The target is a TetR-like C-terminal domain-containing protein from Actinomycetes.

Target sequence: MALPDTGDLESDLRAVLRGTVAALTEPATDRLQRAITAEIQTDLVVADELVYRLLRPQLDATAARITAGVQAGQAGESVNPQLAAELLFGPVFHRWLLRTGPLDDEFADGVLAMVLAGLRPR

Starting antibody Fv, numbered sequentially along each chain: VH: EVKLVESGGDLVKPGGSLKLSCAASGFTYNFDEESWVRQTPDKRLEWVATIFGNGNDTYYPDSVKGRFTISRDNAKNTLYLQIDSLKSEDTAIYFCARLDWPPLQEYWGQGTSVTVSS VL: DIVMTQSPATLSVTPGDRVSLSCRASQTVLIFLHWYQQKSHESPRLLIKFASFPESGIPSRFSGSGSGSDFTLSINSVEPEDVGVYYCQNFLTVPTTFGGGTKLEIK

Predicted structure:
Amino acid sequence: MALPDTGDLESDLRAVLRGTVAALTEPATDRLQRAITAEIQTDLVVADELVYRLLRPQLDATAARITAGVQAGQAGESVNPQLAAELLFGPVFHRWLLRTGPLDDEFADGVLAMVLAGLRPR
Amino acid sequence: EVKLVESGGDLVKPGGSLKLSCAASGFTYNFDEESWVRQTPDKRLEWVATIFGNGNDTYYPDSVKGRFTISRDNAKNTLYLQIDSLKSEDTAIYFCARLDWPPLQEYWGQGTSVTVSS
Amino acid sequence: DIVMTQSPATLSVTPGDRVSLSCRASQTVLIFLHWYQQKSHESPRLLIKFASFPESGIPSRFSGSGSGSDFTLSINSVEPEDVGVYYCQNFLTVPTTFGGGTKLEIK
């Protein structure tokens, strides 16, 4: 299933990014996600399998939503949707993994604002 | 309330075909994977098909490969299983299951019964 | 295919007992093992994911342990509502495979 398409790309991306932050800061999800992440670092065959099954769908769904935004004129035609999705989630994952600062809605909104500046039509 | 409802199970003769449906409701977005799992009369569970969120990546065990086809209609939020060339060993209750990430929550339907009998 | 072997096949207990259900994989599945409960006339219900992580809403008396190829589901004080069949599932590889089940019943 794709991300919701309300017709407003910014609102749709904000919802998913804030949702991701909320999930990663929930203690049980946090512990599980760290256990999975550790397992995939120590076994390359396992890592390939699990990236495909467990980690890729959110990126693909977000890239699909951005592609729809390009088609609707809400983002520029030269946008790389897969890269844009990675730029949205990369800083969240980095801060979550390495604990480099607070992981909250303010951080998610800041990341989104920077990525949206790169998505604007010309 | 999240809910999965299977339908399409029936009594069929060997060599016949059925199309099972699994209607999903109460989900806001995202699916990471959807699967069909069957339970045979001896109560054993067997996974029979998986489809990932893009609809292009499908997987089957050797026991059903070539006879079963999993597919999805994202507009209707409905999962399908086409089961062809039915054999008596395909007699089972067929469940759909959905895995959402995050927080890695798993949901199951109530099942639909398929009986393959002469 | 990874074969999942569960023991015992049937476990008869008295309410309040502490019980352990065993699941063994023919190859390592790391922590990628799920435990399910199926009550009579119901669909399977995920209890424990990734060997030791309870699903939301599961009573605290259920816990899982183990990694690699040997896994245990524990119920620290069995209640009458726990009657049913318990399955383990390899979630690491395709095909994902289930054990044959352990039937839990009350004496």
């Amino acid at each position: 299933m794709a991300l919701p398409d309300t017709g407003d790309l910014e609102s749709d991306l904000r919802a998913v990014l804030r949702g991701t932050v909320a999930a990663l800061t929930e203690p049980a999800t946090d512990r599980l996600q760290r256990a999975i992440t550790a397992e995939i670092q120590t076994d390359l065959v396992v890592a390939d399998e699990l990236v495909y099954r467990l980690l890729r769908p959110q990126l693909d769904a977000t890239a699909a939503r951005i592609t729809a935004g390009v088609q609707a004129g809400q983002a520029g035609e030269s946008v790389n949707p897969q890269l844009a999705a990675e730029l949205l989630f990369g800083p969240v994952f980095h801060r979550w993994l390495l604990r480099t600062g607070p992981l909250d809605d303010e951080f998610a909104d800041g990341v989104l604002a920077m990525v949206l500046a790169g998505l604007r039509p010309r | 309330e999240v809910k999965l409802v299977e339908s399409g199970g029936d009594l069929v003769k060997p060599g016949g075909s059925l199309k099972l449906s699994c209607a999903a409701s109460g989900f806001t977005y995202n699916f990471d994977e959807e699967s069909w799992v069957r339970q045979t009369p001896d109560k054993r569970l067997e996974w029979v098909a998986t489809i990932f969120g893009n609809g292009n990546d499908t997987y089957y065990p050797d026991s059903v490969k070539g006879r079963f086809t999993i597919s999805r209609d994202n507009a209707k939020n409905t999962l399908y299983l086409q089961i062809d060339s039915l054999k008596s060993e395909d007699t089972a209750i067929y469940f759909c299951a959905r895995l959402d990430w995050p927080p890695l929550q798993e949901y199951w339907g109530q099942g639909t019964s398929v009986t393959v009998s002469s | 295919d990874i074969v999942m072997t569960q023991s015992p096949a049937t476990l008869s207990v008295t309410p309040g007992d502490r019980v352990s259900l065993s699941c063994r994989a023919s190859q390592t599945v790391l922590i990628f093992l799920h435990w399910y409960q199926q009550k009579s006339h119901e669909s399977p219900r995920l209890l424990i994911k990734f060997a030791s992580f309870p699903e939301s809403g599961i009573p605290s008396r259920f816990s899982g342990s183990g990694s690699g190829s040997d896994f245990t589901l524990s119920i620290n004080s069995v209640e009458p509502e726990d009657v049913g069949v318990y399955y383990c599932q390899n979630f690491l590889t395709v095909p994902t495979t289930f054990g044959g089940g352990t039937k839990l019943e009350i004496k």

All structures and binding outcomes here are computed predictions, not measurements.

## Candidate 1: VH D57G

VH D57G, compared with the parent sequence (the best design so far), is predicted to reduce affinity for the target. The CDR-H2 aspartate lies against target Y52 and hydrogen-bonds to it, whereas the glycine variant cannot be placed on the target with confidence. Glycine has no side chain to offer the tyrosine and makes the backbone more flexible, and either could account for the loss. D57 stays.

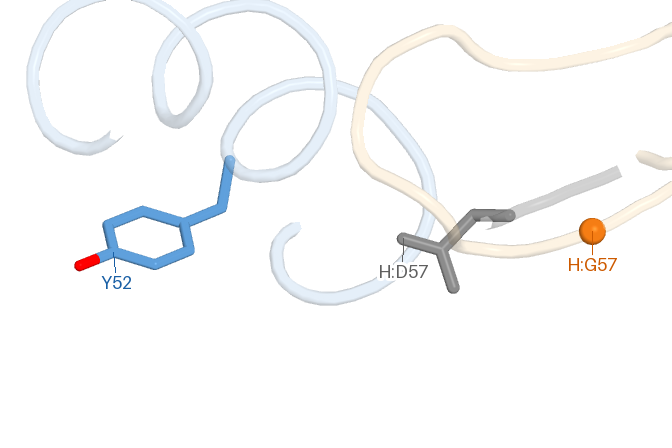
VH D57G beside target Y52, with the old side chain in gray, the new residue in orange and the target's residues in blue. Here and below, any dashes link polar atoms that lie close in one sampled model; only those that persist from model to model count as bonds in the text.

## Candidate 2: VH N30K

Relative to the parent sequence, VH N30K seems to disfavor complex formation in the prediction. The asparagine, in CDR-H1, only grazes target M1, A2 and L3, yet with lysine the model finds no reliable binding arrangement. A long, charged side chain may fit poorly beside the target's N-terminus, though such light contacts hardly explain the result. We keep N30.

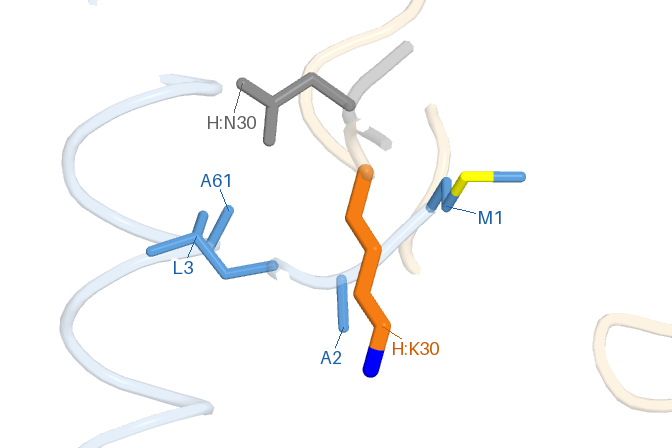
VH N30K superimposed on the parent's pose, with target M1, A2, L3 and A61.

## Candidate 3: VL F91L

The modeled complex suggests that VL F91L does not appreciably change binding. In CDR-L3, F91 rests against target R53 and hydrogen-bonds to it through the backbone. Leucine keeps the bond but gives up the packing, so the ring appears dispensable. Elsewhere, VH Y29 picks up target V16 and VH F31 reaches target L3 and Q58, while VH W101 leaves target I36. With no net gain, F91 is retained.

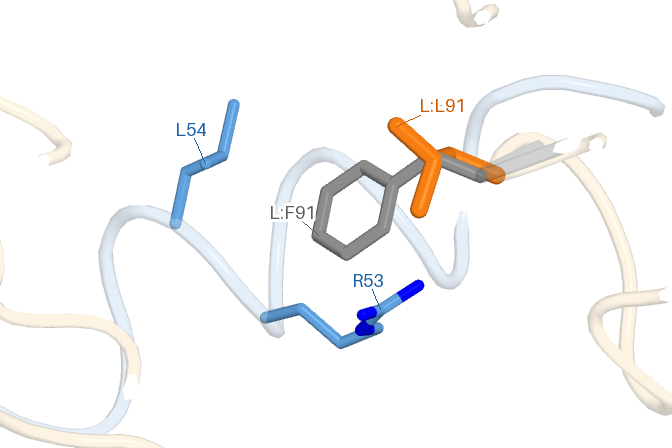
VL F91L with target R53 and L54.

## Candidate 4: VL V94P

Carrying VL V94P, the predicted complex appears more stable than that of the parent sequence. This CDR-L3 valine just brushes target E49, and the proline makes no persistent contact of its own. Its neighbor, VL T93, now settles against E49. Proline restricts the backbone, so the benefit plausibly comes from shaping the loop. This candidate becomes the parent sequence.

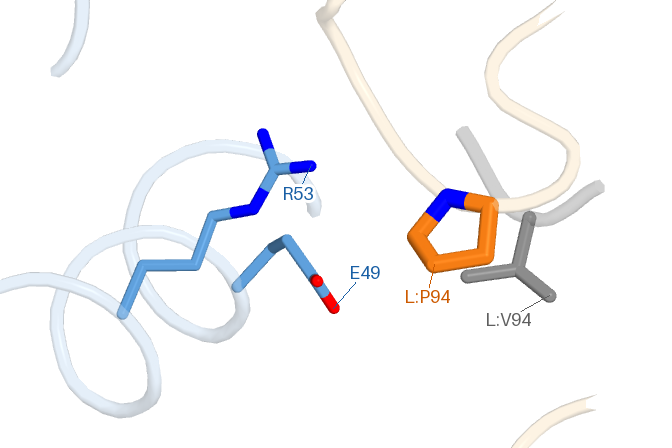
VL V94P with target E49 and R53.

## Candidate 5: VL T96L

Honestly, the VL T96L mutant looks like a wash in the model. The threonine, further along CDR-L3, is only in glancing contact with target R53, and leucine finds no steady partner. The contact between VL T93 and target E49 disappears without evident cost, so it may not be the whole reason the proline helps. T96 stays.

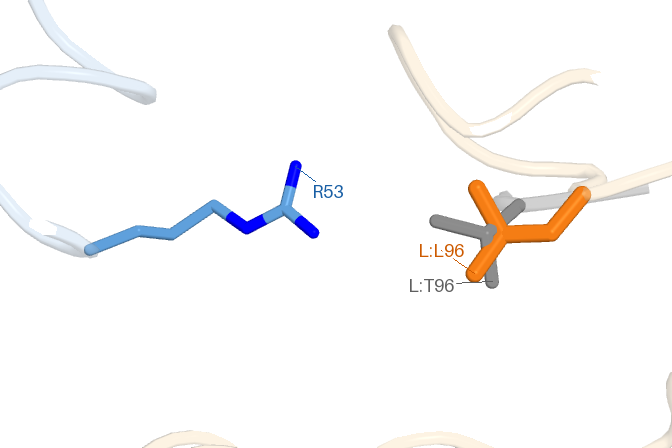
VL T96L near target R53.

## Candidate 6: VL L30R

VL L30R, compared with the parent sequence, is predicted to enhance affinity. Leucine at this CDR-L1 position leans on target V46. Arginine instead lies along target E39, forms salt bridges with E39 and D43, and hydrogen-bonds to T42. VL F32 also gains packing against target E39, and VH F31 against target Q58.

The target presents an acidic patch here, where a helix runs into a loop. A long side chain with a positive, hydrogen-bond-donating tip complements it in a way leucine cannot, which probably explains the gain. R30 is carried forward.

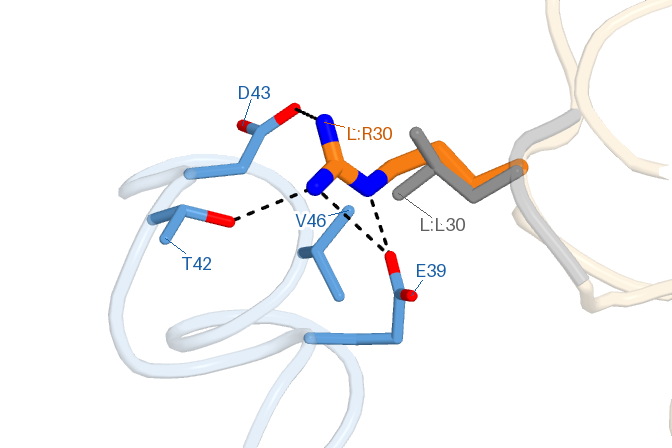
VL L30R with target E39, T42, D43 and V46.

## Candidate 7: VH F52L

Relative to the parent sequence, VH F52L seems to favor formation of the modeled complex. Phenylalanine and leucine at this CDR-H2 position both sit against the helical target residues Y52 and R53. The difference is in the neighbors: VH E33 now packs against target R53, and VH N54 gains a hydrogen bond to target Y52. The smaller side chain may preserve the nonpolar contact while letting these polar residues move in. L52 joins the parent sequence.

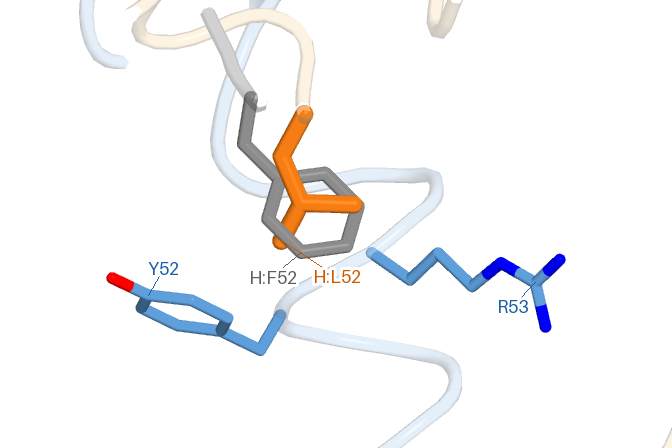
VH F52L with target Y52 and R53.

## Candidate 8: VL F50W

The modeled complex suggests that VL F50W leaves binding about where it is. The CDR-L2 phenylalanine covers target L32 and I36, a hydrophobic stretch of helix, and tryptophan keeps both while extending to target L50. Against that, VH N30 loses its packing on target M1, VL F32 comes away from target E39, and the VL F91 backbone bond to target R53 is lost. The larger ring fits, but its extra reach may be offset by these shifts. We stay with F50.

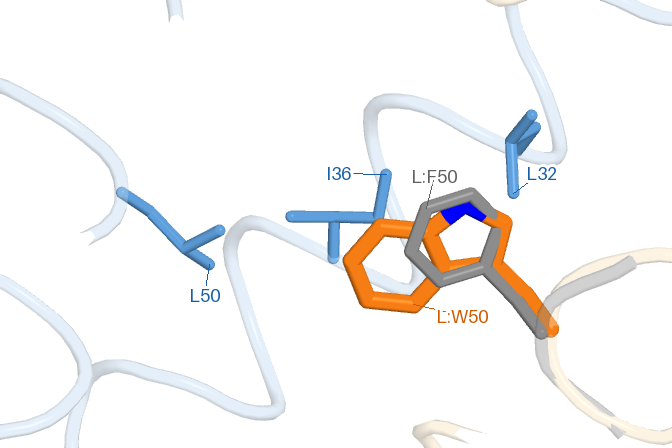
VL F50W with target L32, I36 and L50.

## Candidate 9: VL P95R

Carrying VL P95R, the computed complex appears more stable than that of the parent sequence. Neither residue at this CDR-L3 position makes lasting contact with the target. The adjacent VL P94 now meets target R53, while VH E33 and VL F91 stop packing against that arginine and VL R30 loses its hydrogen bond to target T42.

These contacts do not readily explain the gain. Removing the second of two consecutive prolines might let the loop settle differently, or the added positive charge might suit this acidic target. R95 is carried forward.

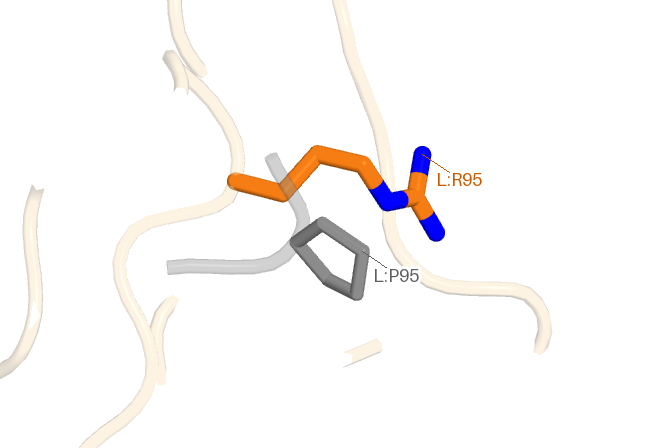
VL P95R, with no target residue close enough to be drawn.

## Candidate 10: VH N54E

Honestly, the VH N54E mutant looks like a large step backward in the prediction. In the parent sequence, this CDR-H2 asparagine nestles against target M1 and hydrogen-bonds to target Y52. Glutamate holds neither contact, and VH Y29 also lets go of target L3, P4 and V16. New hydrogen bonds from VH N30 to the target M1 backbone and from VL R30 to target T42 do not compensate. The site seems to depend on the small neutral amide, so N54 stays.

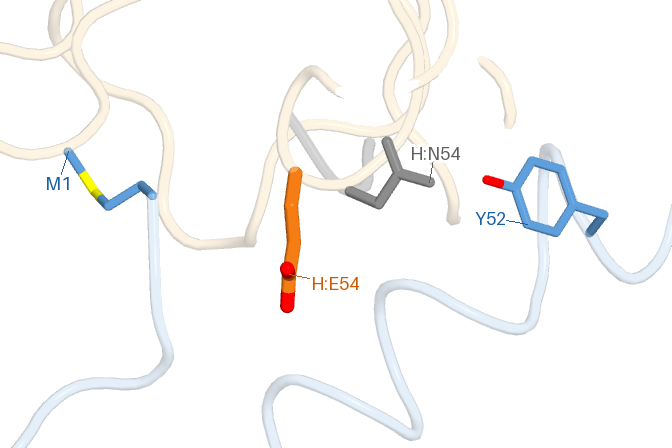
VH N54E with target M1 and Y52.

## Candidate 11: VH N54D

VH N54D, compared with the parent sequence, is predicted to reduce affinity. Aspartate is almost the same shape as asparagine, yet it too fails to hold target M1 and Y52, and VL F32 slips off target V46. The right length is therefore apparently not enough. Asparagine is uncharged and can donate a hydrogen bond, and either property could matter. N54 is kept.

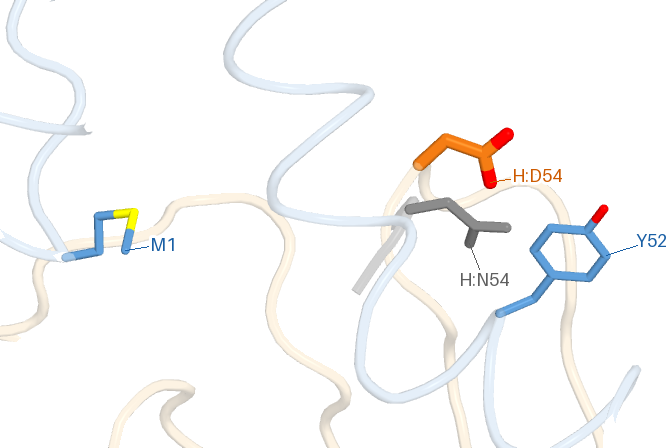
VH N54D with target M1 and Y52.

## Candidate 12: VH P102Q

Relative to the parent sequence, VH P102Q seems to leave predicted complex formation unaffected. The CDR-H3 proline sits on target A23, whereas glutamine only skims target T20, A23 and Q58. Nearby, VH L104 gains contact with target Q33. The proline's packing appears easy to replace, but nothing is gained by doing so, and P102 remains.

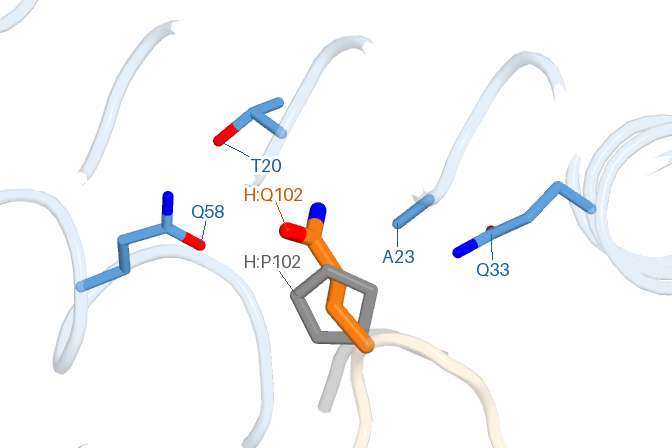
VH P102Q with target T20, A23, Q33 and Q58.

## Candidate 13: VH N54K

The modeled complex suggests that VH N54K loosens binding. Lysine loses the asparagine's contacts with target M1 and Y52. VH Y29 also leaves target V16, VH F31 leaves target Q58, and VH N30 loses its hydrogen bond to the target A2 backbone, although VL R30 regains target T42. Since both charges fare poorly, simple repulsion from an acidic target is an unlikely explanation. The common thread is loss of the neutral amide and its contacts, and N54 stays.

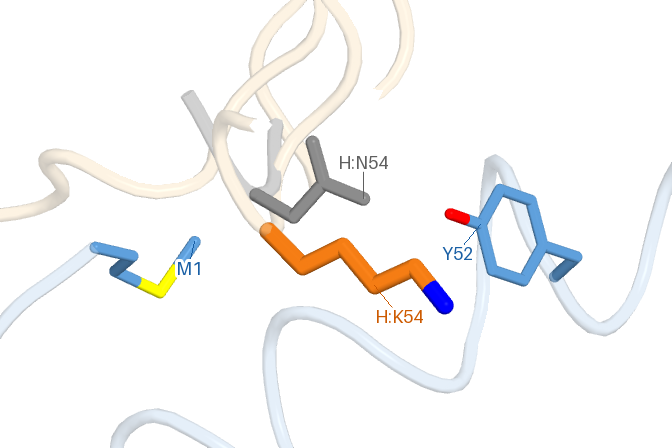
VH N54K with target M1 and Y52.

## Candidate 14: VH P102L

Carrying VH P102L, the predicted complex appears about as stable as that of the parent sequence. Leucine keeps the proline's contact with target A23 and adds T20, L24 and Q33. Target Q33 also gains a hydrogen bond to the VH W101 backbone and packing from VH L104. The broader contact brings no clear benefit, for reasons the contacts do not reveal. As with glutamine, the position looks tolerant, and we keep P102.

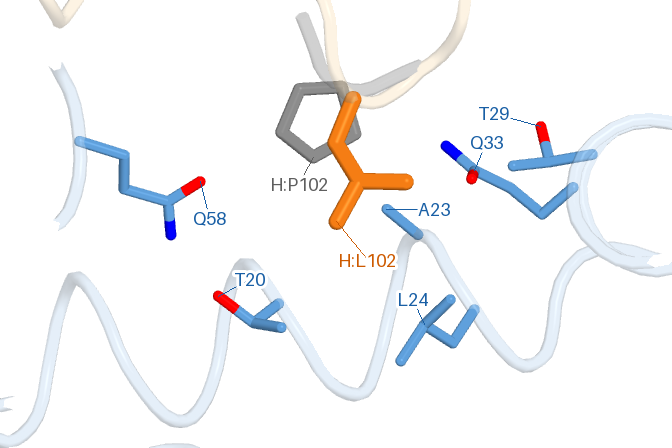
VH P102L with target T20, A23, L24, T29, Q33 and Q58.

## The resulting design

The best design combines VH F52L with VL L30R, V94P and P95R. Its interface is modeled with confidence, and it is predicted to bind far better than the starting design.

Final sequence: VH: EVKLVESGGDLVKPGGSLKLSCAASGFTYNFDEESWVRQTPDKRLEWVATILGNGNDTYYPDSVKGRFTISRDNAKNTLYLQIDSLKSEDTAIYFCARLDWPPLQEYWGQGTSVTVSS VL: DIVMTQSPATLSVTPGDRVSLSCRASQTVRIFLHWYQQKSHESPRLLIKFASFPESGIPSRFSGSGSGSDFTLSINSVEPEDVGVYYCQNFLTPRTTFGGGTKLEIK

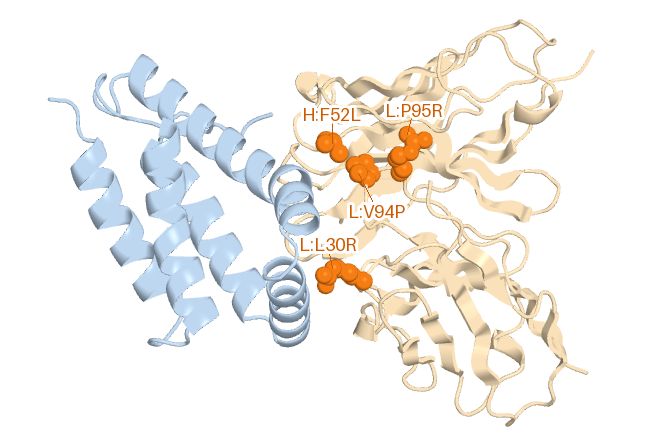
The whole final complex, with the target in pale blue, the binder in pale orange and the side chains that differ from the start as orange spheres.

## What the predictions favor

Around target Y52 and R53, the predictions favor leucine over phenylalanine at VH 52, with polar partners alongside: VH N54 and D57 hydrogen-bond to the tyrosine, and VH E33 forms a salt bridge with the arginine. Target R53 also meets the backbone of VL F91 and L92. The acidic patch at target E39 and D43 favors arginine at VL 30. In CDR-L3, proline at VL 94 and arginine at VL 95 help, possibly through loop shape.

The remaining surface is largely held by hydrophobic side chains, although most go untested here. VL I31, F50 and F53 and VH L104 cover the target helix from R31 to E39, VL F32 covers target V46 and L50, and VH W101 meets target Q33 and L54. VH Y29, N30 and F31 gather in the target's N-terminus.

The models argue against a charged residue at VH 54, especially glutamate, and against glycine at VH 57 or lysine at VH 30. Extra bulk at VL 50, VL 96 or VH 102 is tolerated but brings no predicted gain, even where it touches more of the target.